# Side-chain swaps in a minibinder against a DUF2493 protein

The target was a DUF2493 domain-containing protein from Cytophagales.

Target sequence: MKVAVIGSRTFSDYELLKDTLRCIHITEIVSGGDTGADKLAEQYSEEKSIPLQIIPHTEHPETSNASRTYNIITAAQLVVAFWDGKSPGTGDLLKYARQKEKKILLKYF

Starting binder sequence: QENIEELLVRIKFFTKNGELIDQDELFFPKKEFEDIEDFIESVIKNSKERIERKLKKKLKVKVKEKIYKKKGRLYIHIFVFFD

Predicted complex (target, then binder):
Amino acid sequence: MKVAVIGSRTFSDYELLKDTLRCIHITEIVSGGDTGADKLAEQYSEEKSIPLQIIPHTEHPETSNASRTYNIITAAQLVVAFWDGKSPGTGDLLKYARQKEKKILLKYF
Amino acid sequence: QENIEELLVRIKFFTKNGELIDQDELFFPKKEFEDIEDFIESVIKNSKERIERKLKKKLKVKVKEKIYKKKGRLYIHIFVFFD
Repeated sequence: MKVAVIGSRTFSDYELLKDTLRCIHITEIVSGGDTGADKLAEQYSEEKSIPLQIIPHTEHPETSNASRTYNIITAAQLVVAFWDGKSPGTGDLLKYARQKEKKILLKYF
Repeated sequence: QENIEELLVRIKFFTKNGELIDQDELFFPKKEFEDIEDFIESVIKNSKERIERKLKKKLKVKVKEKIYKKKGRLYIHIFVFFD
């Protein structure tokens, strides 16, 4: 299963991320390349030798955020989110994932 | 009798003192309903085991469910209480 990991830039609980992901059969991790949850997902990918796709912010923000959101969400079969319930970027990605009818596992922190 | 288009599952974990210590939300679109029970059970098991590791003891749990439908979405609220 291809898994997109999203979340708040303030997320730092690697043990929670590991516990969440260990029971999913993951064939590829998709990360937005941001800090927090994104970086911890990249660390998990390295430790478990799981293929990683990074879709970072581009240098052209007025057109890039919609494209980045589309690319992250459509690359995945499951979206796993670590969200403080407040960060608007993660909230927007979750809204988009629901619109695209993706399975979502949301961990509040 | 309503057609259910999607499923939202909310899981909350409480101490014996009633303190909320963990919560999850699962969203399943209608066409992704295969193996939902197994996936939900796996999420609960993982959270229980994580909490047991932090407390260094095996815990019994009491589970309550609240189910309702609204606008073609089925809501399942699962409340897990540690004894």

All structures and changes in binding were predicted by a computational model, and none was measured.

## The binder's helix and neighbouring strand

Trial 1 made two helix swaps, S42K and R50H. Binder S42 had grazed target C23, while R50 had packed against target L16 and D19 and formed salt bridges with D13 and D19. Predicted affinity rose, and the variant became the current lead. K42 still only grazed C23, and H50 kept the packing and hydrogen-bonded to D19, although binder E49 lost its salt bridge to target R22. The compact histidine may have fitted better than arginine, but neither swap was tested alone.

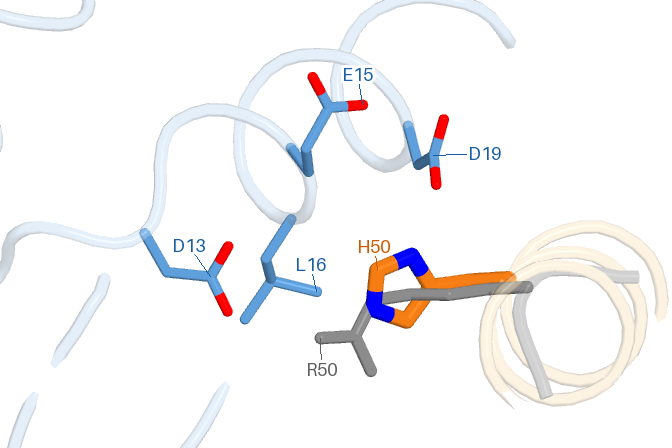
R50H beside target D13, L16 and D19, with the old side chain gray, the new one orange and target residues blue. These views use one predicted model apiece and draw its polar contacts as dashes; the text counts only contacts that most of the models share.

Trial 2 combined Q23I, P29Y, K42H and H50D. Binder Q23 had contacted target Y108, P29 the target loop E101–K103, K42 marginally C23, and H50 both L16 and D19. The predicted effect was strongly negative, and no reliable complex emerged. Aspartate may have been repelled by target D19, or tyrosine may have disturbed the binder's loop.

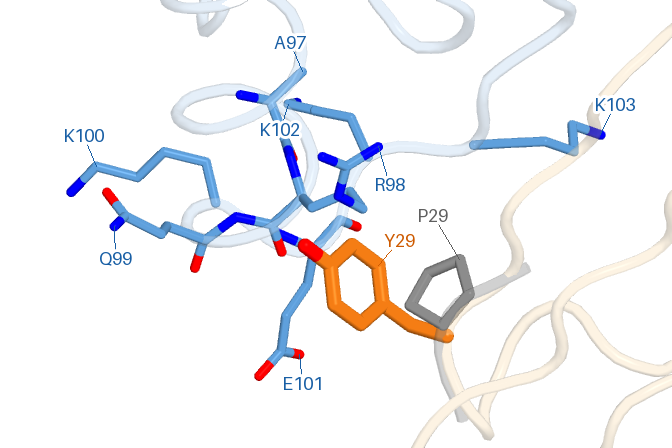
P29Y, overlaid on the earlier design's pose, near target E101, K102 and K103.

Trial 3 introduced D22Y, D24A, F27Y and F39S. Both binder aspartates had formed salt bridges with target K107, F27 had rested against target R98 and I104, and F39 had brushed target L78. Predicted affinity was essentially unchanged, so the current lead stayed. Y27 preserved the phenylalanine's contacts, Y22 reached target L16, A24 still touched K107, and S39 brushed target K103. New contacts, including a hydrogen bond from binder N46 to K107, may have offset the lost salt bridges.

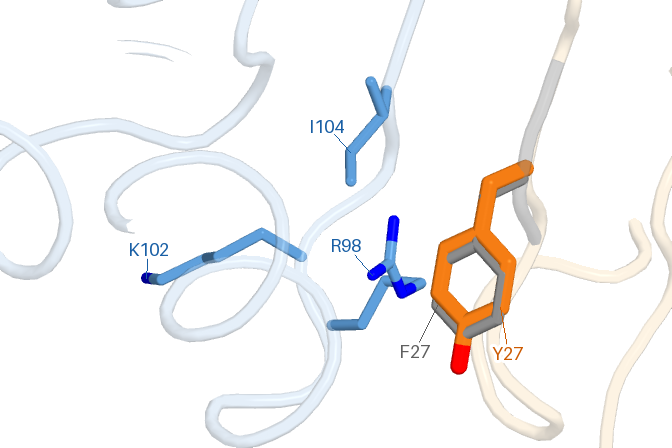
F27Y with target R98, K102 and I104.

Trial 4 paired E25M with H50W. Binder E25 had lain against target L106, their backbones hydrogen-bonded, and H50 had engaged target L16 and D19. Predicted affinity fell sharply, and the binder could not be placed with confidence. Tryptophan may have been too bulky for the histidine's site, though losing the glutamate could also have mattered.

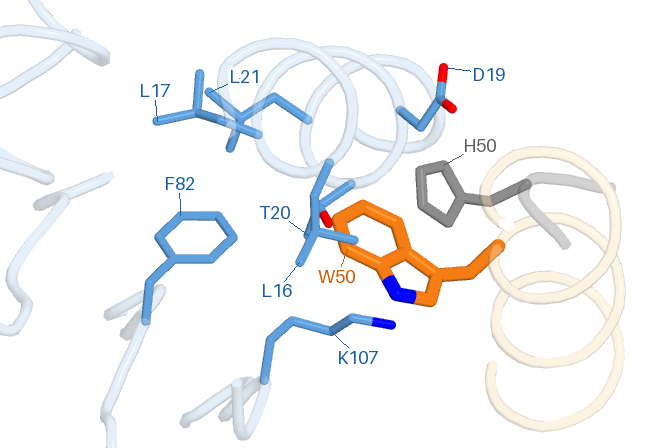
H50W, overlaid on the earlier design's pose, among target L16, D19 and T20.

## The paired strands and adjoining loop

Trial 5 made the swaps Q23F, D24F, E25L and V43Y. The original binder residues had contacted target Y108, K107, L106 and L105, respectively. The variant was far inferior by the score and had no dependable binding geometry. This stretch of the target offers charged and polar groups as well as leucines, so a run of hydrophobic side chains may have matched it poorly.

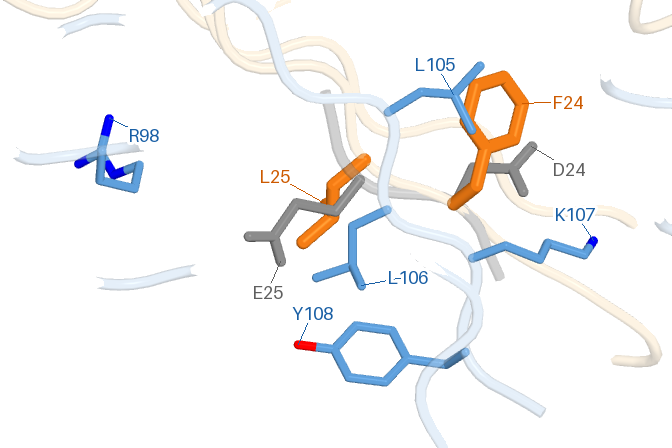
E25L and D24F with target R98 and L105–Y108.

Trial 6 tested E25F, P29V, V43I and H50N. Binder E25 had paired with target L106, P29 had covered target E101–K103, V43 had met target L105, and H50 had contacted target L16 and D19. Predicted affinity dropped steeply. F25 kept the backbone bond and touched target Y108, but V29 reached only E101, I43 scarcely met L105, and N50 lost L16 while hydrogen-bonding to target D19 and R22. Binder Q23 also lost Y108, and S47 its hydrogen bond to target K107. These scattered losses probably outweighed the contacts gained.

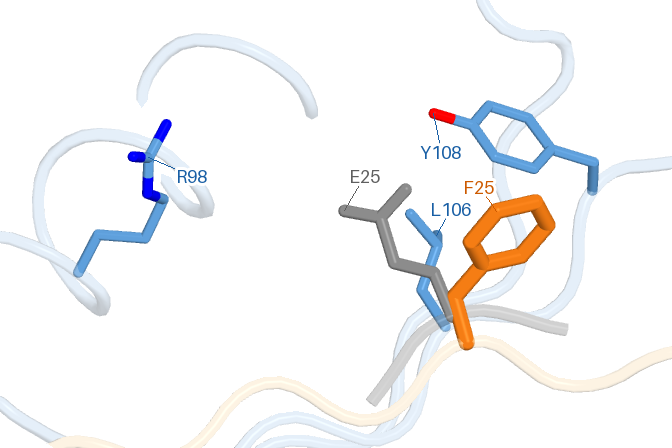
E25F beside target R98, L106 and Y108.

Trial 7 introduced Q23K and K30N. Binder Q23 had packed against target Y108 and shared a backbone hydrogen bond with it, whereas K30 had no lasting target contact. The predicted effect was neutral, and the swaps were not adopted. K23 reproduced both interactions and N30 remained free, consistent with one long polar side chain standing in for another at position 23.

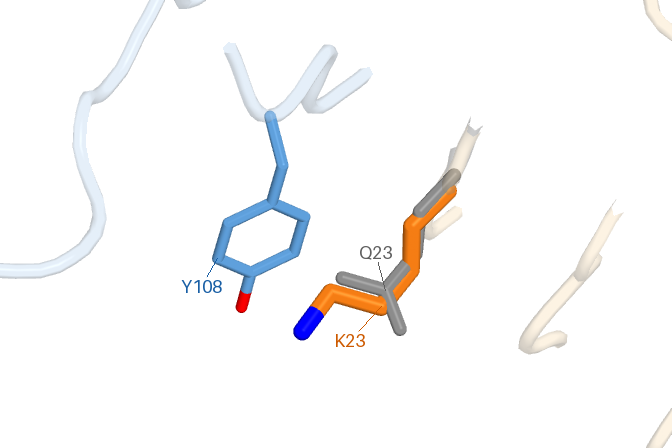
Q23K next to target Y108.

Trial 8 made two conservative swaps, L26I and F28Y. Binder L26 had packed against target L105, and F28 against target K103. Predicted affinity fell. Y28 retained its contact, but I26 only skimmed target I104 and L105. Isoleucine branches closer to the backbone than leucine and may have filled this space less well, although the added hydroxyl at position 28 could not be excluded as a cause.

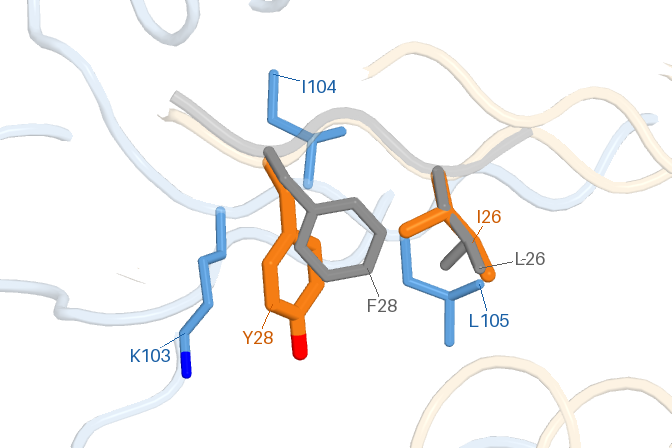
L26I and F28Y with target K103, I104 and L105.

Trial 9 combined D24V, E25D, L26A and R53N. The three binder strand residues had contacted target K107, L106 and L105, and R53 had formed a salt bridge with target D19. The predicted effect was heavily negative, leaving the binding mode unresolved. Removing charge pairs on both strand and helix while shortening residues 25 and 26 probably left too little support.

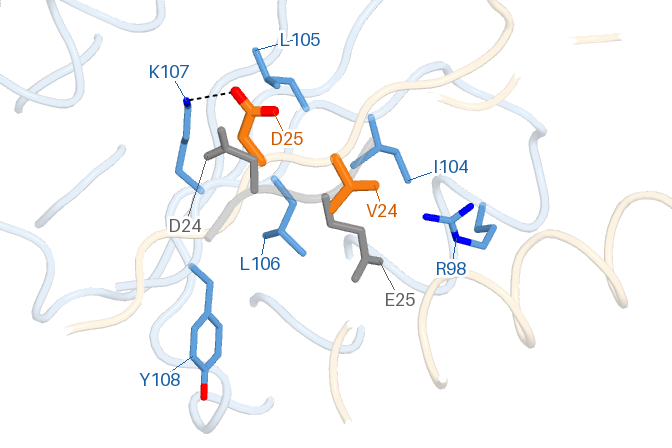
E25D and D24V with target R98 and I104–Y108.

Trial 10 revisited Q23K and K30N, adding R10I and D24E. Binder Q23 had paired with target Y108 and D24 had formed a salt bridge with target K107, while R10 and K30 had no persistent target contacts. The variant was superior by the score, and all four swaps entered the current lead. K23 and E24 kept their predecessors' contacts, N30 grazed target E101, and binder E25 gained packing against Y108. Since Q23K and K30N had been neutral together, the gain pointed to the added swaps. Glutamate's longer reach may have suited K107, or I10, which had no steady target contact, may have acted through the binder's fold.

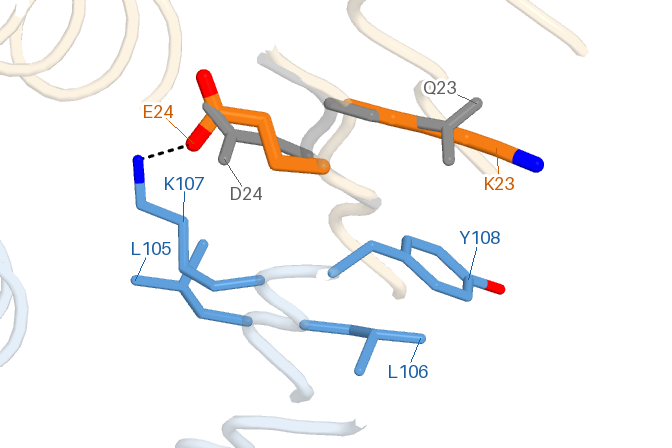
Q23K and D24E opposite target L105–Y108.

## Around target K107 and R98

Trial 11 tested K23S and E24M. Binder K23 had lain against target Y108, and E24 had made the salt bridge to target K107. A large fall in predicted affinity followed. S23 kept the Y108 contacts, and M24 packed against K107 without pairing with its charge. New contacts from binder N30 and E32 to the target loop did not compensate. The lost salt bridge was a plausible cause, though trial 3 had tolerated that loss amid other changes.

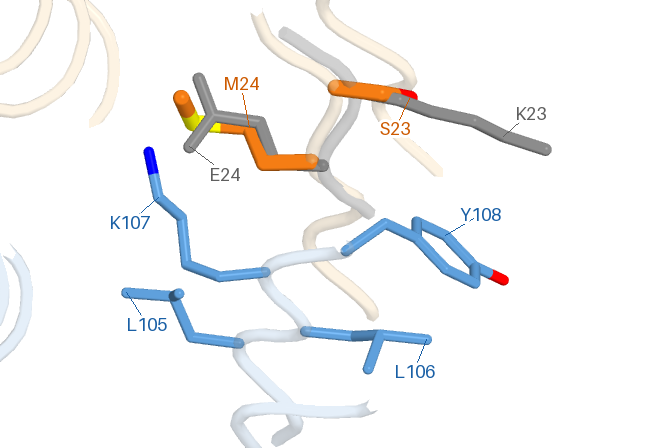
K23S and E24M opposite target L105–Y108.

Trial 12 introduced E24N, F27M, N46Q and R53F. Binder E24 and R53 had formed salt bridges with target K107 and D19, respectively. F27 had covered target R98 and I104, and N46 had hydrogen-bonded to target D19 and R22 while touching C23. The variant was much inferior by the score. N24 hydrogen-bonded to K107, M27 kept the same partners, Q46 packed against target D19 and T20 without hydrogen bonds, and F53 just reached target E15. Weaker polar anchoring probably contributed.

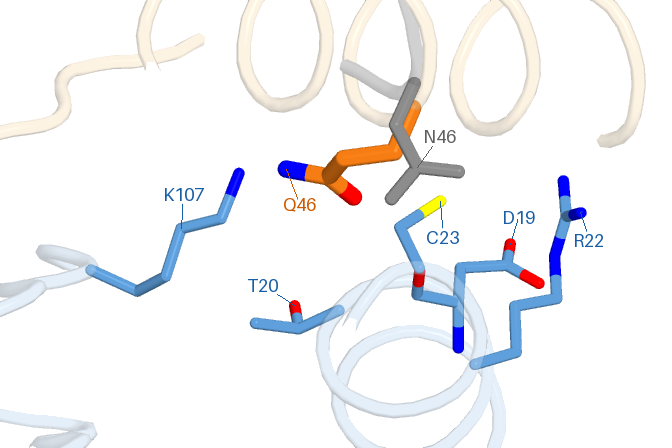
N46Q near target D19, T20, R22 and C23.

Trial 13 paired E25R with F27M. Binder E25 had contacted target L106 and hydrogen-bonded to Y108, and F27 had lain on target R98 and I104. Predicted affinity fell far below that of the current lead. Both new residues kept their packing and backbone bonds, but Y108 lost its hydrogen bonds to binder position 25 and to the K23 backbone. Arginine may have loosened this end of the strand pairing, and it also placed positive charge near target R98.

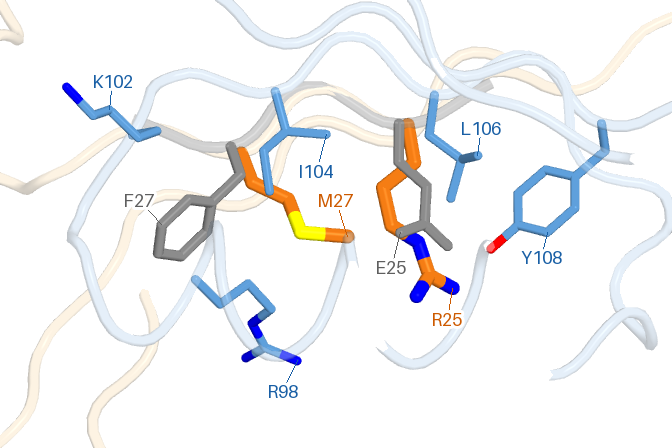
E25R and F27M with target R98, I104, L106 and Y108.

Trial 14 combined K23S, E24Q, F27K and E49R. Binder K23 had contacted target Y108, and F27 target R98 and I104, while E24 and E49 had formed salt bridges with target K107 and R22 in the current lead. The predicted effect was severely negative, with no trustworthy placement of the binder. Removing acids and adding positive charges opposite basic target residues probably traded attraction for repulsion.

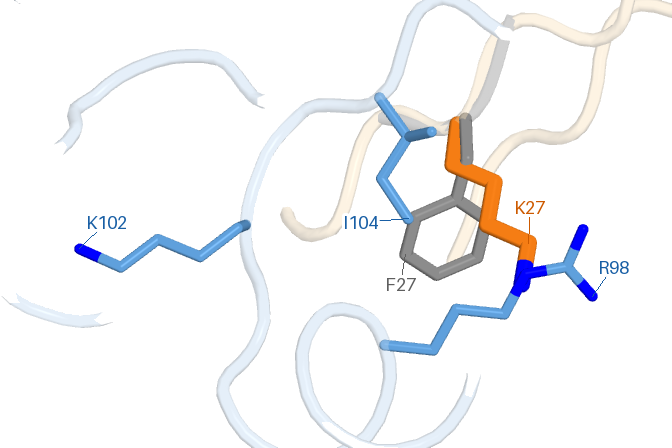
F27K, overlaid on the earlier design's pose, beside target R98, K102 and I104.

## The binder's sheet and surrounding scaffold

Trial 15 made the swaps L8Y, E25Y, L26F and P29Q. Binder L8 had no stable target contact, whereas E25 had met target L106 and Y108, L26 target L105, and P29 target E101–K103. Predicted affinity fell greatly, and the arrangement of the complex was uncertain. The larger aromatic residues may have crowded the strand pairing or the binder's own sheet.

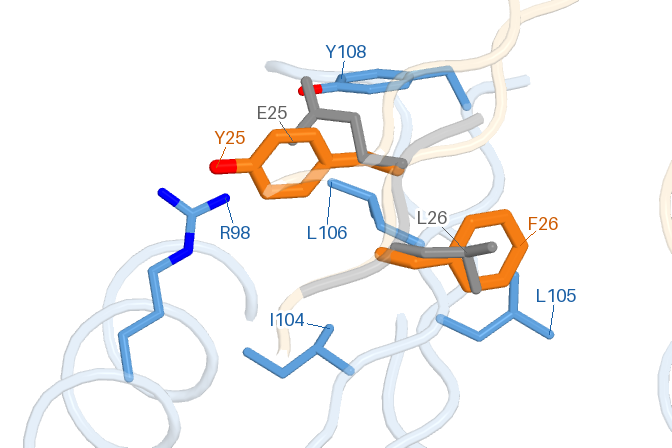
E25Y and L26F, overlaid on the earlier design's pose, near target L105, L106 and Y108.

Trial 16 tested E2D, D22A, I36A and H77K. Binder D22 had only brushed target K107 in the current lead, and the other three had no sustained target contact. Predicted affinity rose, and these swaps were kept. None of the new residues touched the target consistently, so the contacts did not explain the gain.

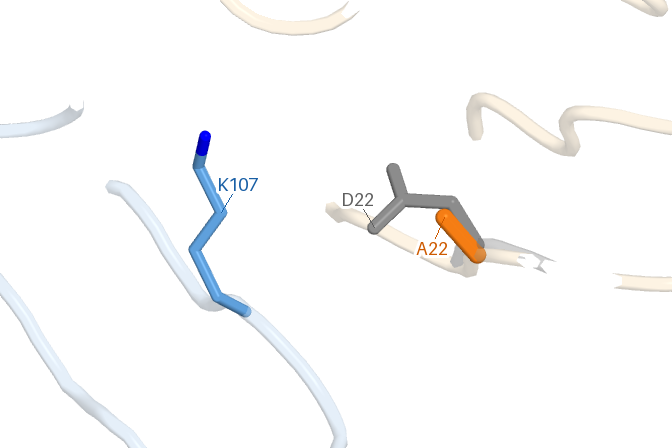
D22A with target K107.

## The whole interface

The trial 16 design was the best overall and far superior to the start by the score. It carried the swaps from trials 1, 10 and 16, and its interface was predicted with confidence.

Final binder sequence: QDNIEELLVIIKFFTKNGELIAKEELFFPNKEFEDAEDFIEKVIKNSKEHIERKLKKKLKVKVKEKIYKKKGRLYIKIFVFFD

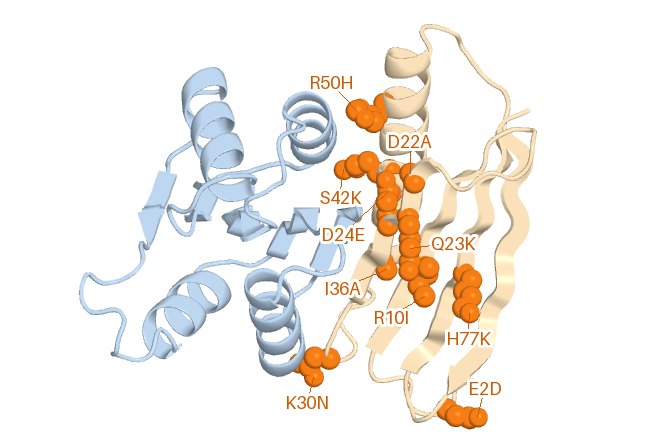
The final complex, with the target pale blue, the binder pale orange and side chains that differ from the start as orange spheres.

The predictions favored a binder strand whose positions 23, 25 and 27 made backbone hydrogen bonds to target Y108, L106 and I104. Along that strand, they favored glutamine or lysine at 23, glutamate at 24 facing target K107, glutamate at 25 beside Y108, and leucine at 26 against target L105. Position 27 suited an aromatic ring over target R98 and I104, followed by F28 and P29 against the target loop. On the binder's helix, the preferred set was V43 against L105, N46 and S47 as hydrogen-bonding residues, histidine at 50 against target L16 and D19, and arginine at 53 paired with D19.

Because swaps were always made in groups, these individual preferences remained inferences. Every variant that replaced binder E25, L26, P29 or H50 was inferior by the score. The predictions also argued against crowding the strand with bulky hydrophobic residues, putting like charges opposite target D19, R22 or R98, and removing salt bridges without compensating contacts.